Biochemist: A tryptophan stands out on a helix of our target, the UPF0301 protein ENS88_07665 from a Limisphaerales bacterium.

The target reads: MAKKQKIPKSLKGYLLIDSGILGGSFFERTVVLICEHNSDGAFGLILNKPSPHRVGELTTISLPEEVMNELVYIGGPVQPQALTYLYTTPPSEPGNVLENLSVGHTLEELEEIAASNTAGRRLKLFAGYSGWAPNQLELELKRKYWLILPATIDLVFEIPAEDLWAMALRRRGDWRSILLSYTPPEVYWN

The starting design, a 65-residue helical minibinder, reads: SEFERYMRIIEEFLERFEKALDEGNMEEYEKALDEFKEFLDENIADNPELMREIFEAAMELLDSR

In silico complex, binder last:
């Protein structure tokens, strides 16, 4: 009951939420969407670490103006120039992360998605990514580095970056997560 | 002290949560959670150093069990 969280065999489509012990690290107060998780390791994108750059500053392909004006997020410390994007998919096109959510990696696919621009489609772009070697994510979960939560479209696209960590914790609904959500960031030197 | 008073109140909430979960009484669990949120908002949320001290003490207490 007040026991350790039940861990599914694959965390694809889950959020990892800093459990409050990653202070001082790159992942302090982050929320990470796991896009792939299998015996070869895991791949994820930090959802709440915006960069100072907008999409239009980083690509030469023609994209709608509202996309060009979106912030680029820092998906993680690996390959900081690699571009990855998340987008919503309709029921007729099951996603590769969740049934309604896909991750993409090529500029050709991005251009097609942006050009087709279905009403209500959401799109978010990332520079760099987060990677785990085989068994590494499982060990980090055993060490309680992360709390987990099934991802939803609103958590991926709608909640402001500065609010996401606390909101994800409150969405978990257990008392430990709620108490944690009230703690201040560790890094304020002044 | 104010810290000791708040810790005592929080320990009472922890006991309510544990009892509700042990009994499978989710209605009481949710009620206790709402009251806990109210307590934190009303008494502690404006004092981040106190909140950090309370969080660390509460987690240490549970980890030592």

Structural biologist: That is the target's Trp175, followed along the helix by Ile178, Leu179 and Tyr182. All structures and binding effects here are computed with a model, not measured.

Biochemist: What happens on swapping the binder's leucine 62 to alanine?

Structural biologist: A large predicted gain, making this the baseline. Ala62, in helix 3, still touches the target's Trp175, and neighboring Asp63 gains a salt bridge to the target's Arg176. The smaller side chain may let the helix settle closer.

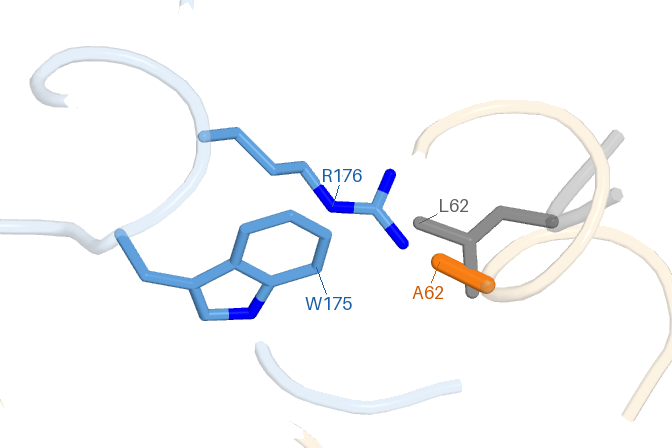
Leucine 62 to alanine near the target's Trp175 and Arg176, with the old side chain gray, the new one orange and target residues blue. Here and below, any dashes link polar atoms that lie close in one sampled model; a bond that most other predictions lack is treated as absent in the text.

Biochemist: And methionine 26 to aspartate, in helix 2?

Structural biologist: The modelled interface improves, so the swap stays. Met26 has no stable target contact, and Asp26 only grazes the target's Met1, but the binder's Leu21 and Tyr29 gain contact with the target's Ala2. The benefit may be indirect.

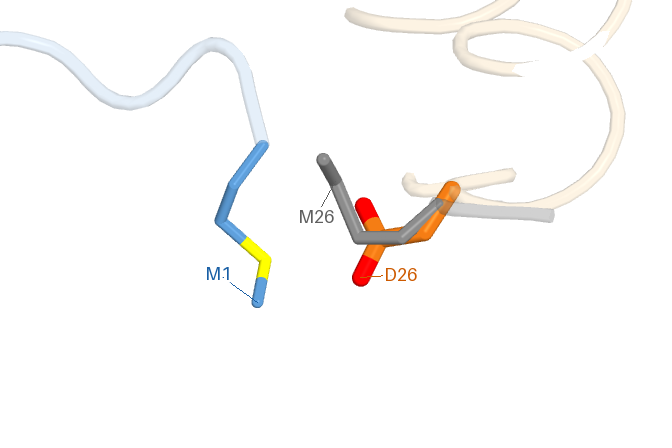
Methionine 26 to aspartate, with the target's Met1.

Biochemist: What about leucine 21 to tyrosine, phenylalanine 36 to isoleucine, methionine 51 to glutamine and phenylalanine 55 to methionine?

Structural biologist: That design underperforms in silico. Phe36 lies against the target's Trp175 and Leu179, whereas Ile36 only brushes Leu179. Gln51 gives up Leu179 while hydrogen-bonding to the target's Tyr182 backbone, and Met55 loses the target's Leu180. Thinner hydrophobic packing may be the cost, though no swap is isolated.

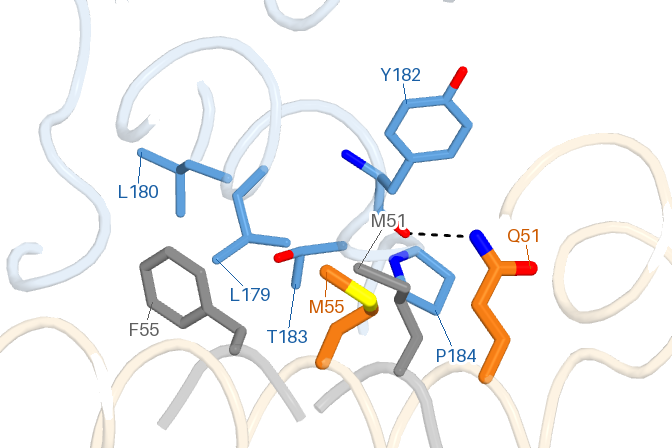
Phenylalanine 55 to methionine and methionine 51 to glutamine, with the target's Leu179, Leu180, Tyr182, Thr183 and Pro184.

Biochemist: Take leucine 33 to isoleucine, leucine 40 to phenylalanine, proline 48 to leucine and arginine 52 to methionine.

Structural biologist: A large predicted loss, with no reliable placement of the binder. In the baseline, these positions in helices 2 and 3 span the site, from the target's Gly173 to Trp189. With the new contacts unknown, I cannot single out a cause.

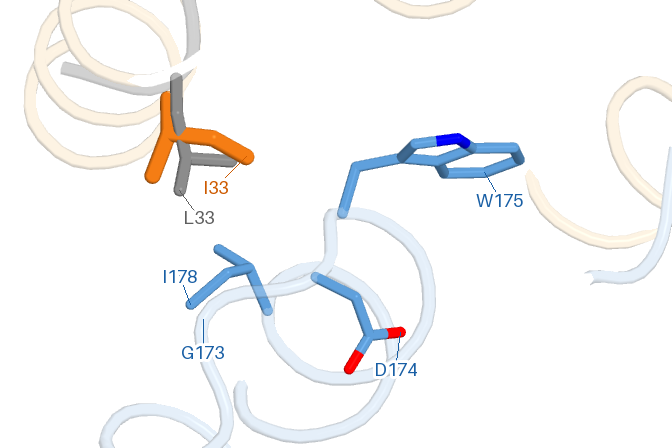
Leucine 33 to isoleucine, with the target's Gly173, Asp174, Trp175 and Ile178.

Biochemist: How about leucine 14 to isoleucine, phenylalanine 36 to leucine, glutamate 49 to valine and phenylalanine 55 to tyrosine?

Structural biologist: This design is predicted to bind more tightly and becomes the baseline. Ile14 keeps the target's Trp175, and Tyr55 keeps its Leu179, Leu180 and Thr183. Leu36 makes lighter contact than the phenylalanine, and position 49 stays off the interface. The contacts don't explain the gain, which belongs to the set.

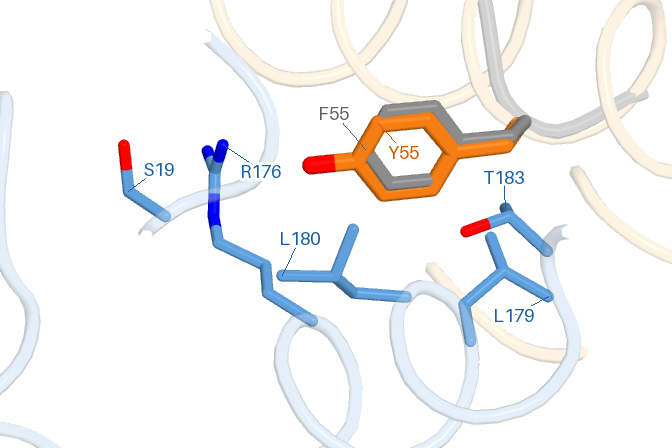
Phenylalanine 55 to tyrosine, with the target's Ser19, Arg176, Leu179, Leu180 and Thr183.

Biochemist: What does phenylalanine 17 to proline do?

Structural biologist: It is predicted to destabilize the complex. Both residues touch the target's Trp175, and the binder's Glu18 gains a hydrogen bond to it, but Tyr29 shifts its own from the Trp175 backbone to the target's Gly173. Proline removes an aromatic surface and probably strains helix 1.

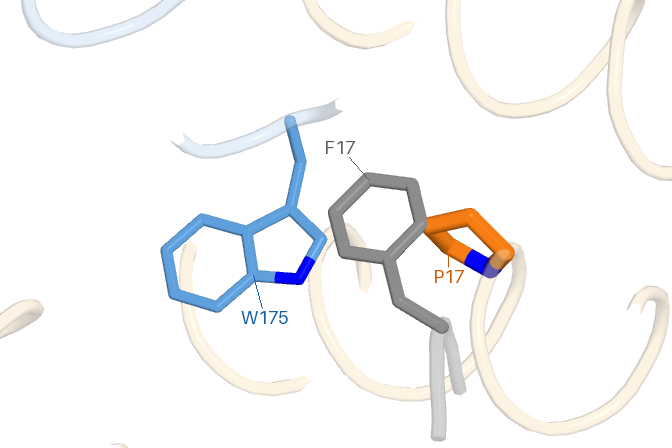
Phenylalanine 17 to proline, with the target's Trp175.

Biochemist: And leucine 21 to threonine?

Structural biologist: The prediction is essentially unchanged, so Leu21 stays. It only skims the target's Met1, while Thr21 rests against the target's Ala2. Contact with that terminus seems to count for little.

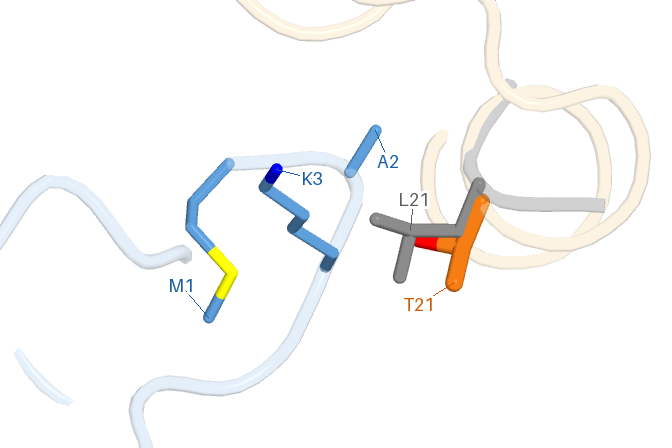
Leucine 21 to threonine, with the target's Met1, Ala2 and Lys3.

Biochemist: Suppose we combine isoleucine 10 to valine, isoleucine 14 to leucine, leucine 21 to glutamine and leucine 33 to asparagine.

Structural biologist: The modelled interface deteriorates. Positions 10 and 14 keep their contacts, and Gln21 reaches the target's Ala2. Asn33 hydrogen-bonds to the target's Gly173 backbone but loses the leucine's contact with Trp175, and the binder's Asp63 loses its salt bridge. New hydrogen bonds may not repay those losses, though the swaps can't be separated.

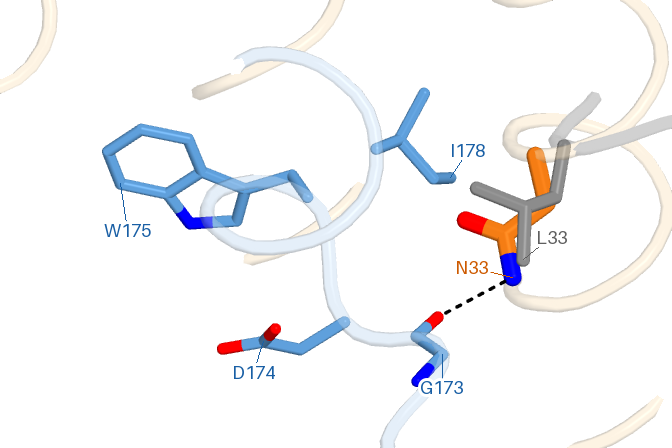
Leucine 33 to asparagine, with the target's Gly173, Asp174, Trp175 and Ile178.

Biochemist: What of leucine 21 to isoleucine, alanine 45 to glycine, tyrosine 55 to phenylalanine and methionine 59 to phenylalanine?

Structural biologist: It is predicted to bind far more weakly. Gly45, in a loop, lacks the methyl group that meets the target's Tyr182, and Phe59 trades the target's Trp175 for Leu179. Phe55 keeps the tyrosine's partners, while Ile21 has none. Lost packing on both target rings is a plausible cause, but untested alone.

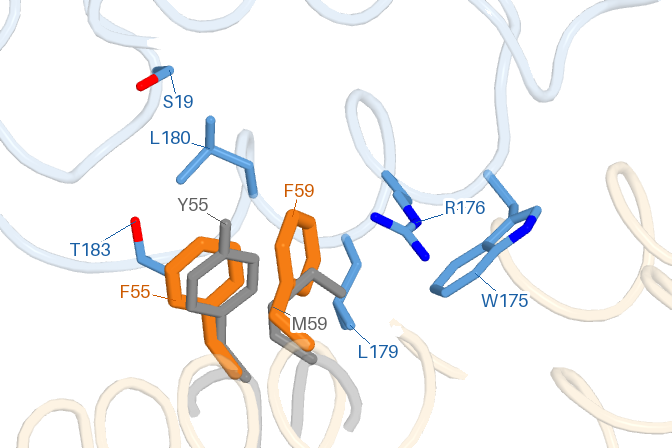
Tyrosine 55 to phenylalanine and methionine 59 to phenylalanine, with the target's Ser19, Trp175, Arg176, Leu179, Leu180 and Thr183.

Biochemist: And leucine 21 to valine by itself?

Structural biologist: It ties with the baseline in silico and isn't kept. Val21 loses even the faint touch on the target's Met1, again suggesting a peripheral position.

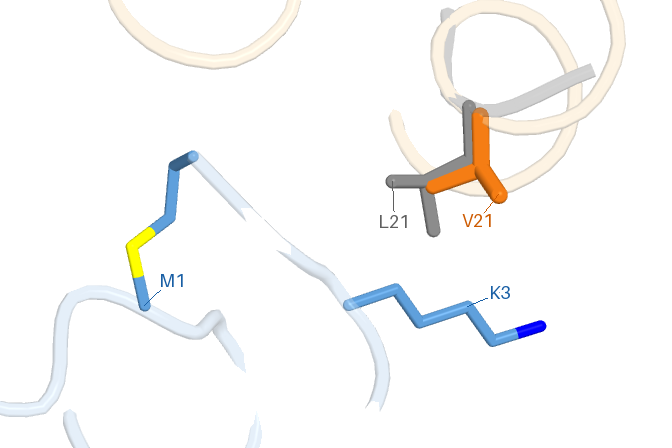
Leucine 21 to valine, with the target's Met1 and Lys3.

Biochemist: How does arginine 52 to lysine fare?

Structural biologist: No real predicted gain or loss, so Arg52 remains. It lies along the target's Thr183 and Trp189, whereas Lys52 meets the target's Pro184. Either long, positively charged side chain apparently suits this edge.

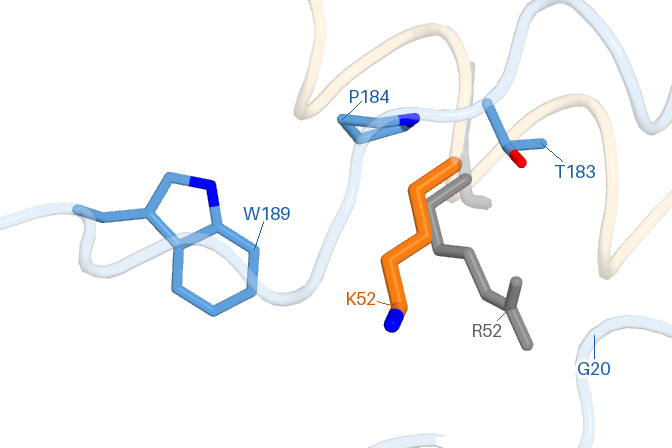
Arginine 52 to lysine, with the target's Gly20, Thr183, Pro184 and Trp189.

Biochemist: What about isoleucine 14 to phenylalanine?

Structural biologist: That underperforms in silico. Phe14 keeps the target's Trp175 and also reaches Leu179, as does the binder's Leu36. Added contacts don't explain a loss, but the ring may crowd a space that accommodates leucine or isoleucine.

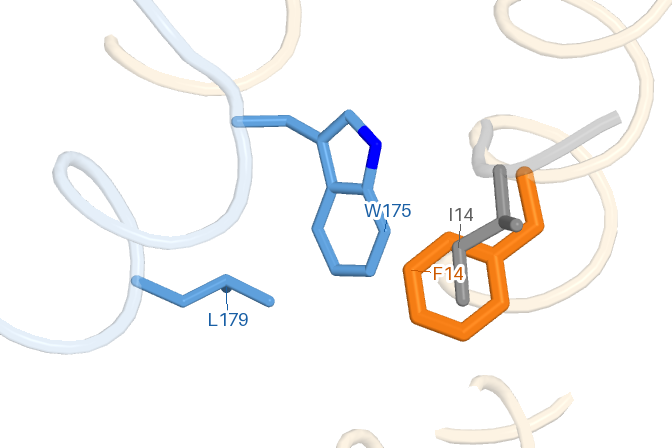
Isoleucine 14 to phenylalanine, with the target's Trp175 and Leu179.

Biochemist: And tyrosine 55 to leucine?

Structural biologist: A predicted loss. Leu55 exchanges the target's Leu180 for Tyr182, and helix 3 repacks: the binder's Met51 leaves Leu179 and Thr183, and Met59 leaves Trp175. A broad ring at 55 probably fills this patch and keeps its neighbors in place.

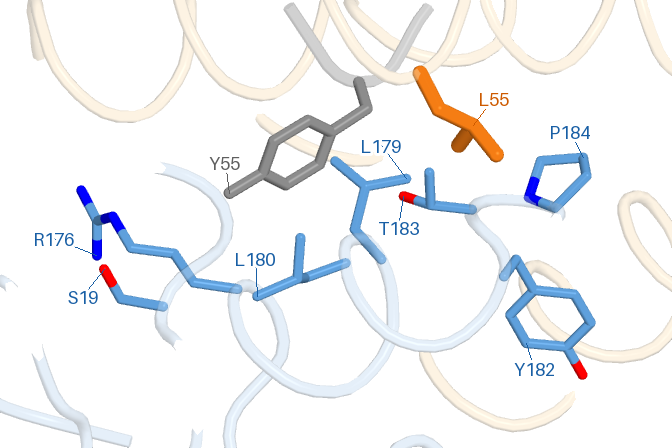
Tyrosine 55 to leucine, with the target's Ser19, Arg176, Leu179, Leu180, Tyr182, Thr183 and Pro184.

Biochemist: What comes of leucine 36 to isoleucine?

Structural biologist: The modelled interface holds steady, and Leu36 stays. Light contact with the target's Trp175 and Ile178 gives way to packing against Leu179. Either isomer seems acceptable here.

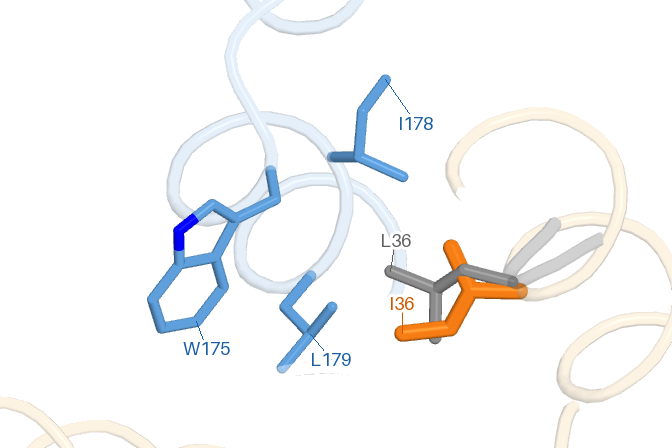
Leucine 36 to isoleucine, with the target's Trp175, Ile178 and Leu179.

Biochemist: And phenylalanine 17 to tryptophan?

Structural biologist: It is predicted to bind more weakly. Trp17 keeps the target's Trp175 and adds Asp174, but the binder's Asp63 loses its salt bridge. As with proline, Tyr29 moves its hydrogen bond to the target's Gly173. Phenylalanine may be the right size to preserve this arrangement.

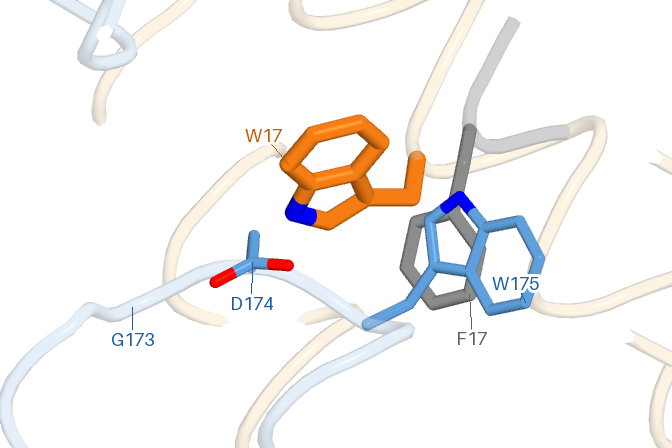
Phenylalanine 17 to tryptophan, with the target's Gly173, Asp174 and Trp175.

Biochemist: Which design comes out best overall?

Structural biologist: The one carrying Ile14, Asp26, Leu36, Val49, Tyr55 and Ala62. It far outperforms the start in silico, with a confidently predicted interface.

Its sequence is: SEFERYMRIIEEFIERFEKALDEGNDEEYEKALDELKEFLDENIADNPVLMREIYEAAMELADSR

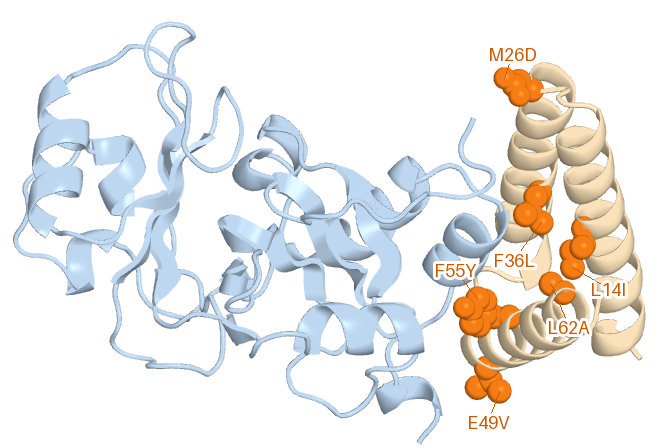
The final complex, with the target pale blue, the binder pale orange and side chains that differ from the start as orange spheres.

Biochemist: So what does this target want from a binder?

Structural biologist: The predictions favor a fitted hydrophobic pocket around the target's Trp175, built from an aliphatic residue at binder position 14, Phe17, Leu33, Met59 and a small Ala62. At its rim, the binder's Tyr29 hydrogen-bonds to the Trp175 backbone and Asp63 pairs with the target's Arg176. Further along, they favor an aromatic ring at 55 over the target's Leu179 and Leu180. The binder's Leu40, Ala45 and Met51 surround the target's Tyr182 and Asp41 hydrogen-bonds to it, although none is tested alone.

Aspartate is preferred to methionine at binder position 26, while 21, 36 and 52 tolerate modest swaps. The predictions argue against leucine at 62 or 55, phenylalanine at 14, and proline or tryptophan at 17. Extra contacts often fail to help, especially when the existing ones around the target's Trp175 and Arg176 are disturbed.